# Mutating a nanobody against a DUF1330 domain-containing protein

The target is a DUF1330 domain-containing protein: MPAYLIADIKKIHDRDLMHEYAMAVAPMMEAAGAKRIGTSAPVEVLEGSWDSRRVVIFEFSDMTALKSFYHSEAYKPLIAMRQKASDTTLAIIEGVD

The starting nanobody, numbered sequentially along its chain: QVQLQESGGGLVQAGGSLKLSCTASGLTSDFYLMGWFRQIARKKREFVASIDNFIGVTNYLDSVKGRFIISRDDAKNTLYLQMNSLKPEDTAVYYCAAGTRPKGSRPPSGYDYWGQGTQVTVSS

Computed backbone of the complex, before any changes:
């Protein structure tokens, strides 16, 4: 069953640091088999209030692969970088075949 | 081998719009920062806009914010620059560039691959 990492980028405080994060994390996610789904276009709100600016979705082969990436020692310092550069929340959800 | 090819330049009246395209070949998932630069005659090449190929963080030259929109079509490996409300001061050769340099890369340093450029001329 595929697994999805949802990144809700609400605000970017340091765009240069956020670029640095993106350049560092991309090869790690690719090596983990992650695939970016859709565009990184701004959120278009149809109903309700959203404080989100951009939502990025990554597909992994399964939940084990996603969690192994997120909890890896290699990713840990990048979590700190992302949190310093932005107000981003991450959520995960299991998909269906 | 990475190759970048610009298109979409031309002559346009002030206040008009133009959309530049940059088609990339030989790209891998390792090209994480792409951008547009311009060279006004007798001046150094200046940064216009950038977008990373991973989460889509954008940066813009202050003088083009609100008028220019950088975007990327990941499926086509194509970078775009939508230029609105054009001014004669925007007249330049526009270059597409790509770089993989982390931390502290500043234009033009840190961009390893360059297109041949496309001329944009804005008449008053």
């Amino acid at each position: 069953m595929p697994a999805y990492l949802i990144a809700d980028i609400k605000k970017i405080h340091d765009r240069d640091l956020m670029h640095e994060y993106a350049m560092a994390v991309a090869p790690m996610m690719e090596a983990a088999g992650a695939k970016r789904i859709g565009t990184s276009a701004p959120v278009e709100v149809l109903e309700g209030s959203w404080d989100s600016r951009r939502v990025v979705i990554f597909e992994f082969s399964d939940m084990t692969a996603l969690k192994s990436f997120y909890h890896s020692e290699a990713y840990k310092p990048l979590i700190a970088m992302r949190q310093k550069a932005s107000d981003t929340t991450l959520a995960i959800i299991e998909g269906v075949d | 081998q990475v190759q970048l090819q610009e298109s979409g330049g031309g002559l346009v009246q002030a206040g008009g719009s133009l959309k530049l395209s940059c088609t990339a070949s030989g790209l891998t998932s390792d090209f994480y920062l792409m951008g547009w630069f311009r060279q006004i005659a007798r001046k150094k090449r200046e940064f216009v806009a950038s977008i990373d190929n991973f989460i889509g963080v954008t940066n813009y030259l202050d003088s083009v914010k609100g008028r220019f929109i950088i975007s990327r079509d990941d499926a086509k490996n194509t970078l775009y620059l939508q230029m609105n409300s054009l001014k004669p001061e925007d007249t330049a050769v526009y270059y597409c560039a790509a770089g993989t340099r982390p931390k502290g890369s500043r234009p033009p340093s840190g961009y390893d691959y360059w297109g041949q450029g496309t001329q944009v001329t804005v008449s008053s």

All structures and binding effects described here are computed predictions, not measurements.

## Ser29Asn and Asn53Ala

The first mutant, with asparagine in place of Ser29 and alanine in place of Asn53, ranks worse than the starting design. Originally, Ser29 in CDR1 hydrogen-bonds to target Glu30, while Asn53 in CDR2 grazes target Arg36. The mutant cannot be placed reliably, and either mutation could be responsible.

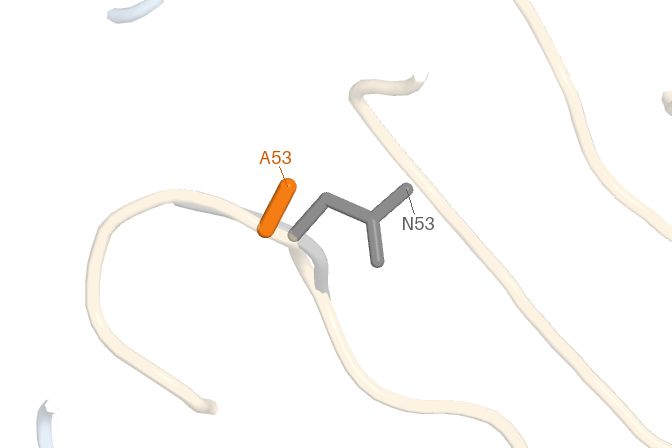
Alanine in place of Asn53, old side chain gray and new orange; target residues, otherwise blue, are too distant to appear. Only one of the repeated predictions is pictured each time, with dashes for its possible hydrogen bonds; the discussion ignores those that don't recur across predictions.

## Leu33Val

Valine in place of Leu33 ranks far better and is carried forward. In CDR1, leucine lies against His19 and Met23 of a target helix; the shorter valine keeps only His19. Binder Asp52 leaves target Ala22, but binder Ile55 gains target Tyr21 and Phe58, and binder Lys103 gains a backbone hydrogen bond to target His19. The smaller side chain may let the neighboring loops settle more snugly.

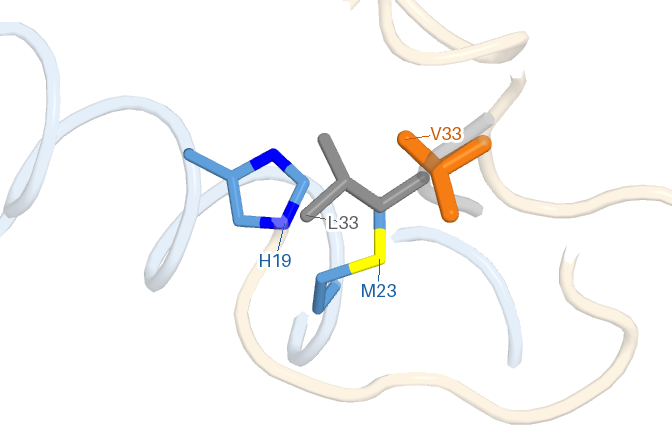
Valine in place of Leu33, beside target His19 and Met23.

## Phe54Leu and Ile55Pro

Leucine in place of Phe54 and proline in place of Ile55 give a far poorer predicted binder than the Val33 design. The original CDR2 pair covers a hydrophobic target patch: Tyr21, Ala22, Val25, Ala26, Met29, Val56 and Phe58. No dependable pose emerges. Leucine offers less surface and proline restricts the backbone, so either could spoil the fit.

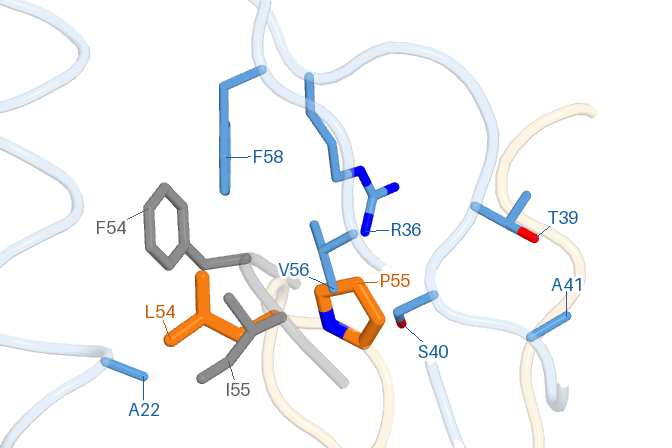
Binder Leu54 and Pro55 laid onto the earlier pose, near target Ala22, Arg36, Val56 and Phe58.

## Tyr32Asn, Ile55Val and Gly56Arg

This mutant has asparagine in place of Tyr32, valine in place of Ile55 and arginine in place of Gly56, and ranks far worse. Binder Tyr32 normally rests on target Met23 and Ala26, and Gly56 skims target Ser40 and Arg54. The new placement is uncertain; lost hydrophobic surface and a positive charge near target Arg54 are both plausible causes.

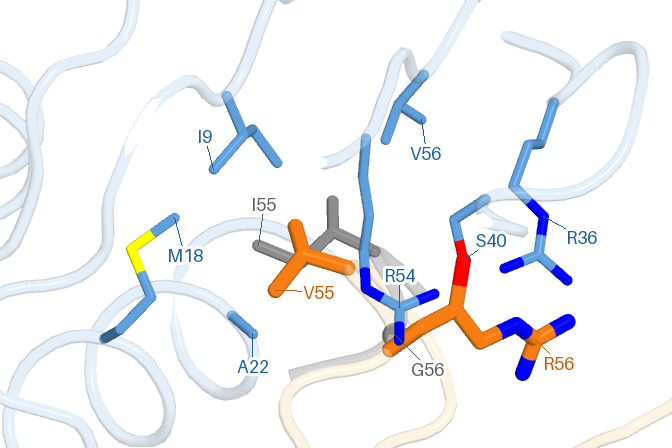
Binder Val55 and Arg56, with target Met18, Ala22, Ser40 and Arg54.

## Phe54Ser, Thr58Tyr and Ser105Gly

Serine in place of Phe54, tyrosine in place of Thr58 and glycine in place of Ser105 are predicted to impair binding severely. They remove the ring from the hydrophobic patch, the threonine that hydrogen-bonds to target Arg15, and the CDR3 serine lying against target His19. The model finds no convincing complex, and the effects cannot be separated.

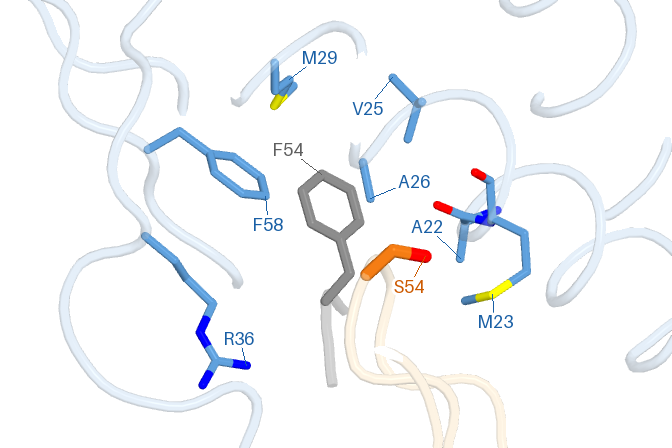
Serine in place of Phe54, laid onto the earlier pose near target Ala22, Val25, Ala26, Met29 and Phe58.

## Gly56Ser

With serine in place of Gly56, the design ranks about the same, so glycine stays. Serine, like glycine, only brushes target Ser40 and Arg54, and also grazes target Arg36. Binder Tyr32 gains a hydrogen bond to target Glu30 without evident benefit. There seems to be room for a side chain here.

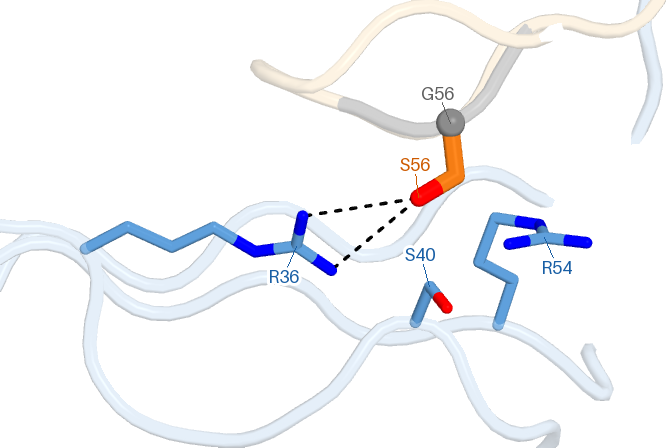
Serine in place of Gly56, with target Arg36, Ser40 and Arg54.

## Tyr32Phe

Phenylalanine in place of Tyr32 ranks far worse. The ring still meets target Met23 and Ala26 and adds Ala22, while binder Asn53 gains a hydrogen bond to target Arg36. However, the backbone hydrogen bonds from binder Phe54 to target Arg36 and binder Ser105 to target His19 disappear, as does binder Val33's contact with that histidine. Removing just the hydroxyl appears to shift how the loops sit.

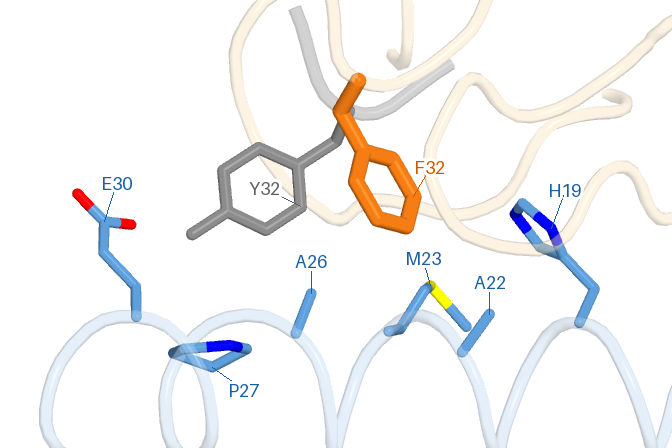
Phenylalanine in place of Tyr32, with target Ala22, Met23, Ala26 and Glu30.

## Asp52Leu and Phe54Tyr

A far poorer predicted binder results from leucine in place of Asp52 and tyrosine in place of Phe54. Binder Asp52 had only glancing contact with target His19, Ala22 and Met23. With no trustworthy pose, the cause is a guess: the aspartate may support the CDR2 loop, or tyrosine's hydroxyl may suit the hydrophobic patch poorly.

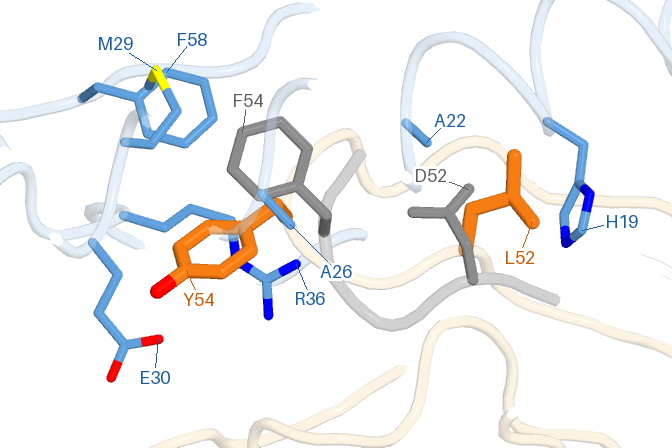
Binder Leu52 and Tyr54, with target His19, Ala22, Met29 and Phe58.

## Phe54Met and Pro102Leu

Methionine in place of Phe54, together with leucine in place of Pro102, ranks far worse. Both are hydrophobic, yet the complex is no longer well defined. The flat ring on the patch, or the rigid CDR3 proline against target Met23, may supply a shape that flexible side chains cannot.

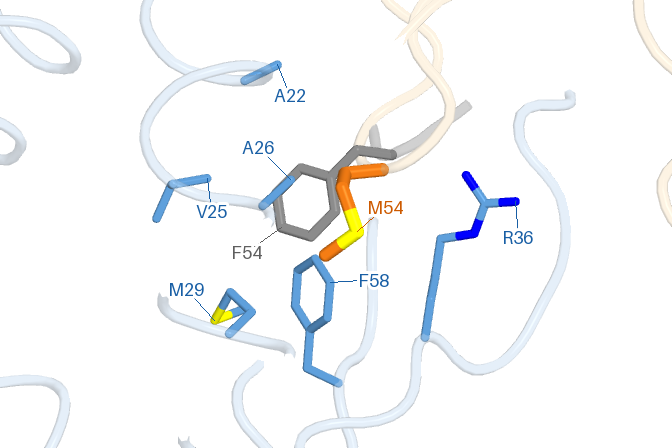
Methionine in place of Phe54, with target Ala22, Val25, Ala26, Met29 and Phe58.

## Tyr32Asp and Gly104His

Aspartate in place of Tyr32 and histidine in place of Gly104 are predicted to impair binding greatly. A short carboxylate would poorly replace a ring lying on target Met23 and Ala26, and histidine adds bulk where glycine just reaches target His19. The mutant's pose is too uncertain to confirm either idea.

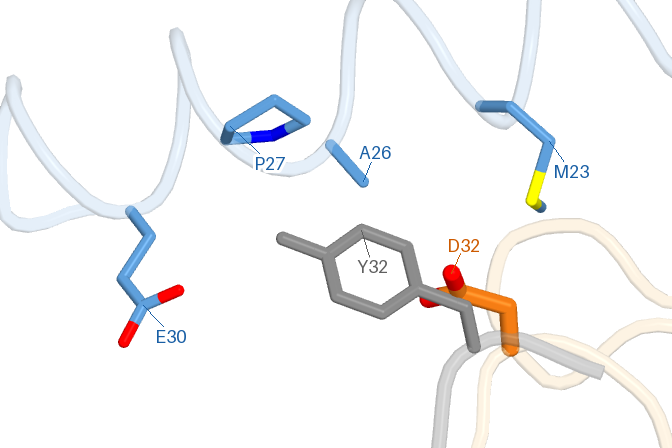
Aspartate in place of Tyr32, with target Met23, Ala26, Pro27 and Glu30.

## Phe54Tyr and Ile55Arg

With tyrosine in place of Phe54 and arginine in place of Ile55, the nanobody ranks far worse. It finds no reliable position on the target. Both mutations bring polar groups to the hydrophobic patch, where burying a charge would probably be costly.

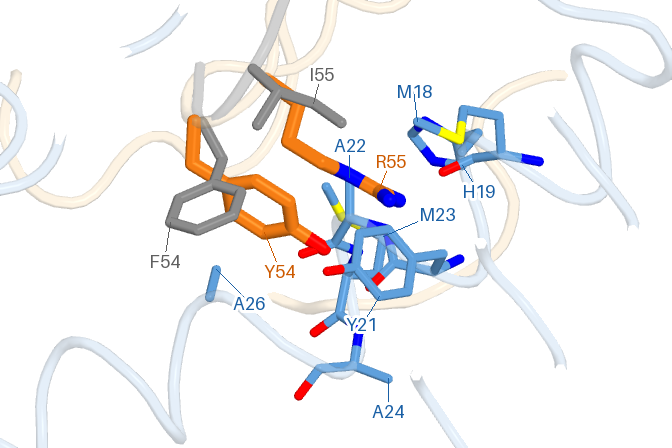
Binder Tyr54 and Arg55 laid onto the earlier pose, near target Met18, Tyr21, Ala22 and Ala26.

## Asn59Ser

Serine in place of Asn59 makes a far poorer predicted binder. This CDR2 residue leaves target Arg15 to hydrogen-bond with target Asp16 and touch His19. Binder Val33, Ser50 and Asp52 gain contacts, but binder Ile55, Pro102 and Lys103 lose theirs with target Tyr21, Met23 and His19, respectively. This partly undoes the rearrangement seen with Val33, which may explain the drop.

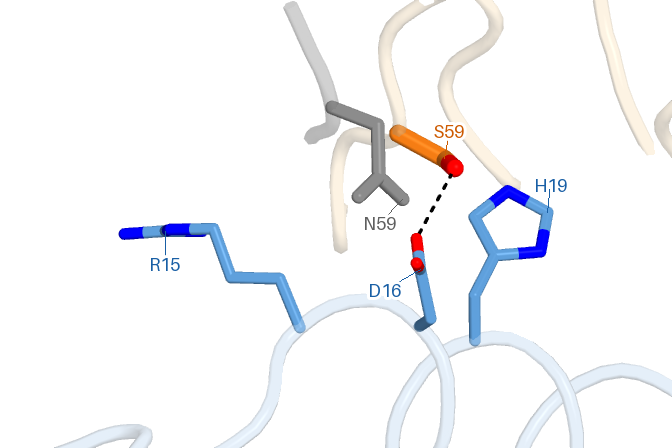
Serine in place of Asn59, with target Arg15, Asp16 and His19.

## Gly104Asn

Asparagine in place of Gly104 ranks far worse. It reaches target Glu20, and binder Tyr32 and Pro102 pick up target Glu30 and Pro27, respectively. Yet binder Lys103 loses its backbone hydrogen bond to target His19, suggesting that glycine permits a CDR3 conformation worth more than the added contacts.

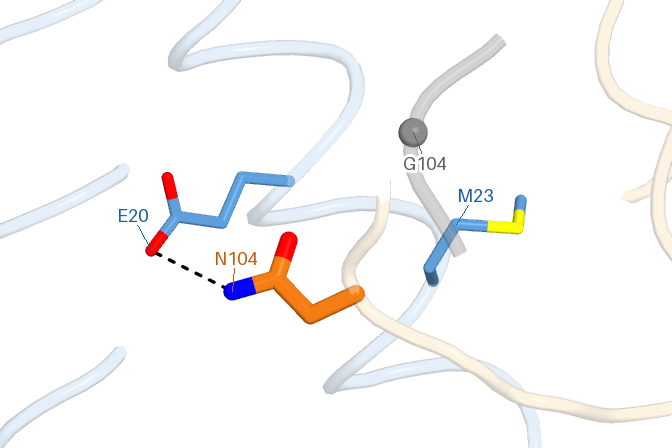
Asparagine in place of Gly104, with the old binder laid onto the new pose near target Glu20 and Met23.

## Tyr32Glu and Ile55Lys

Glutamate in place of Tyr32 and lysine in place of Ile55 are predicted to impair binding sharply. No credible pose remains. Both original side chains cover largely nonpolar target surface, around Met23 and Phe58 respectively, which probably offers little compensation for stripping water from charged groups.

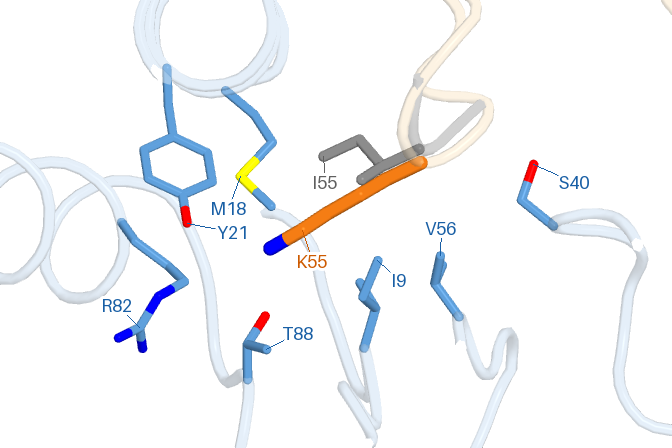
Lysine in place of Ile55, laid onto the earlier pose near target Ile9, Met18, Tyr21 and Val56.

## Asn53His and Gly104Phe

The mutant with histidine in place of Asn53 and phenylalanine in place of Gly104 ranks far worse. Both positions gain contact: His53 makes a backbone hydrogen bond to target Arg36, and Phe104 spreads over target Asp16, His19 and Glu20. Meanwhile, binder Val33 moves from target His19 to Met23, and binder Asn59 leaves target Arg15. Binder Lys103 again loses its backbone bond, hinting that bulk at 104 disturbs CDR3.

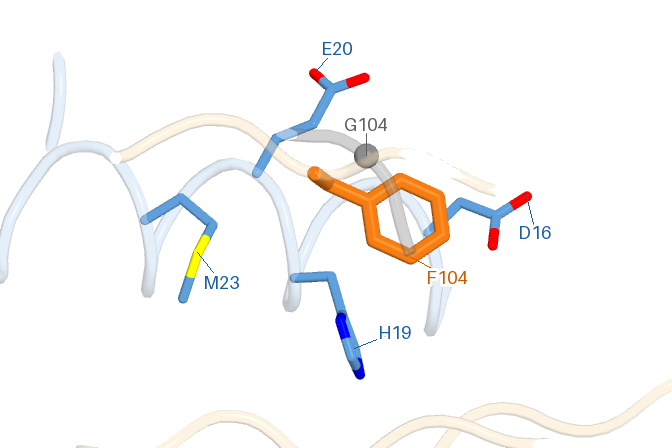
Phenylalanine in place of Gly104, with target Asp16, His19, Glu20 and Met23.

## Phe54Trp and Gly56Leu

Tryptophan in place of Phe54 and leucine in place of Gly56 rank better than the Val33 design, and both join the best design so far. The larger ring keeps target Ala26, Met29 and Phe58 and the backbone bond to Arg36, trading Ala22 and Val25 for Glu30 and Ala34. Leu56 lies against target Arg36 and Ser40 and makes a backbone hydrogen bond to target Arg54.

Fuller packing apparently outweighs binder Ile55 leaving target Val56 and framework Arg72 approaching the like-charged target Arg36. Neither mutation can be credited alone.

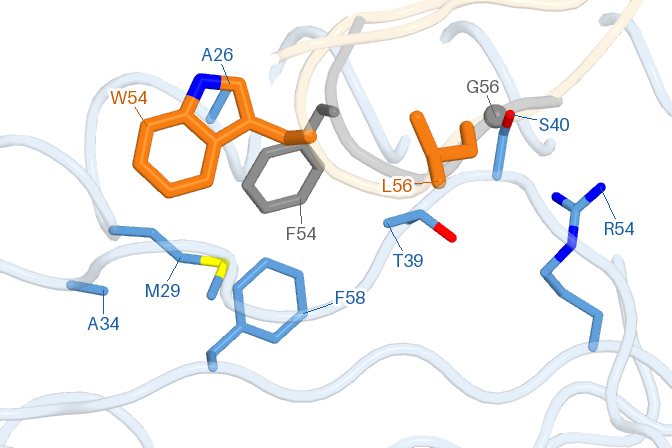
Binder Trp54 and Leu56, with target Ala26, Met29, Ala34, Ser40, Arg54 and Phe58.

## Asp30Gly, Lys103Ser and Ser105Tyr

Glycine in place of Asp30, serine in place of Lys103 and tyrosine in place of Ser105 are predicted to improve binding, and all are kept. Position 30 has no stable target contact either way, and Ser103 preserves the backbone bond to target His19. Tyr105 loses serine's backbone bond to that histidine but still lies against it, and now touches and hydrogen-bonds to target Asp16. This may outweigh the contacts lost by binder Val33 and Asn59, though this mutant alone cannot show it.

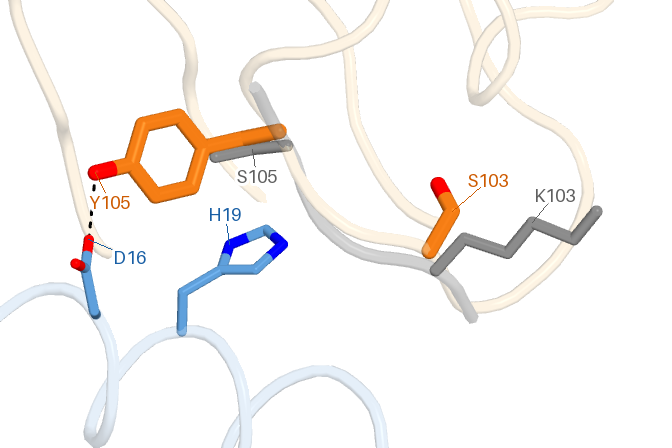
Binder Ser103 and Tyr105, with target Asp16 and His19.

## Tyr105Leu

Leucine in place of Tyr105 is a far poorer predicted binder than the best design so far. Leucine keeps target His19 but loses both the packing and the hydrogen bond with Asp16. Contacts from binder Val33 to target Met23 and binder Asn59 to target Arg15 do not compensate, so tyrosine's reach and hydroxyl probably matter.

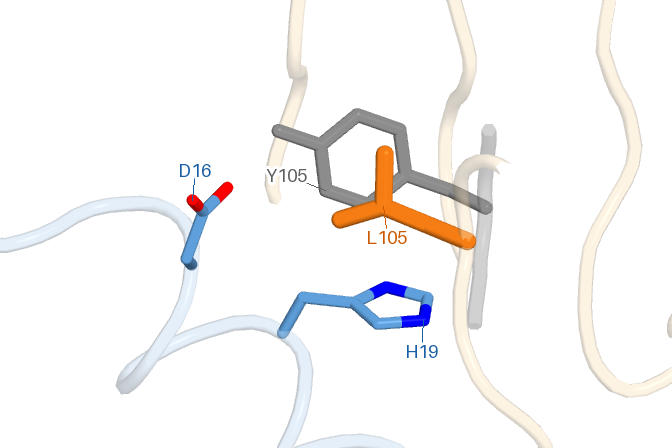
Leucine in place of Tyr105, with target Asp16 and His19.

## Asp52Lys, Val57Ile and Arg106Asn

Lysine in place of Asp52, isoleucine in place of Val57 and asparagine in place of Arg106 together rank far worse. They reverse a charge beside target Ala22, add bulk against target Met18 and remove a salt bridge to target Asp16. Any of these could explain why no well-defined complex is predicted.

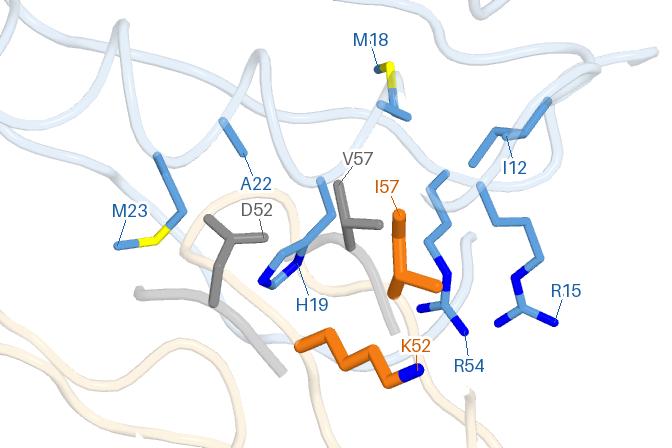
Binder Lys52 and Ile57, with target Arg15, Met18, His19 and Ala22.

## What this target wants from a binder

The best design overall carries Gly30, Val33, Trp54, Leu56, Ser103 and Tyr105. It ranks far better than the start, with a confidently predicted interface.

Its sequence: QVQLQESGGGLVQAGGSLKLSCTASGLTSGFYVMGWFRQIARKKREFVASIDNWILVTNYLDSVKGRFIISRDDAKNTLYLQMNSLKPEDTAVYYCAAGTRPSGYRPPSGYDYWGQGTQVTVSS

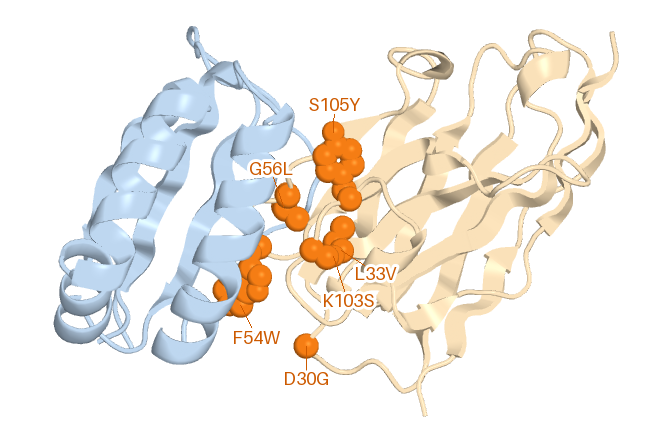
The final complex, target pale blue and binder pale orange, with side chains that differ from the start as orange spheres.

The predictions favor a hydrophobic CDR2. A large aromatic at 54 and isoleucine at 55 cover the patch around target Tyr21, Ala26, Met29 and Phe58, and tryptophan paired with Leu56 fares best. Alongside, binder Val57 meets target Met18, Thr58 hydrogen-bonds to target Arg15, and framework Asp74 pairs with target Arg36.

In CDR1, they favor a compact valine at 33 and tyrosine at 32, which finally rests on target Met23, Ala26 and Pro27 and hydrogen-bonds to Glu30. In CDR3, they favor glycine at 104, a backbone bond from 103 to target His19, and tyrosine at 105, which joins binder Arg106 in holding target Asp16.

They argue against phenylalanine at 32, serine at 59, larger residues at 104 and leucine at 105. Charges at 32 or 55 and smaller or more polar residues at 54 also look unfavorable, though these appear only alongside other mutations. Extra contacts seem of little use when they displace the backbone hydrogen bond from position 103.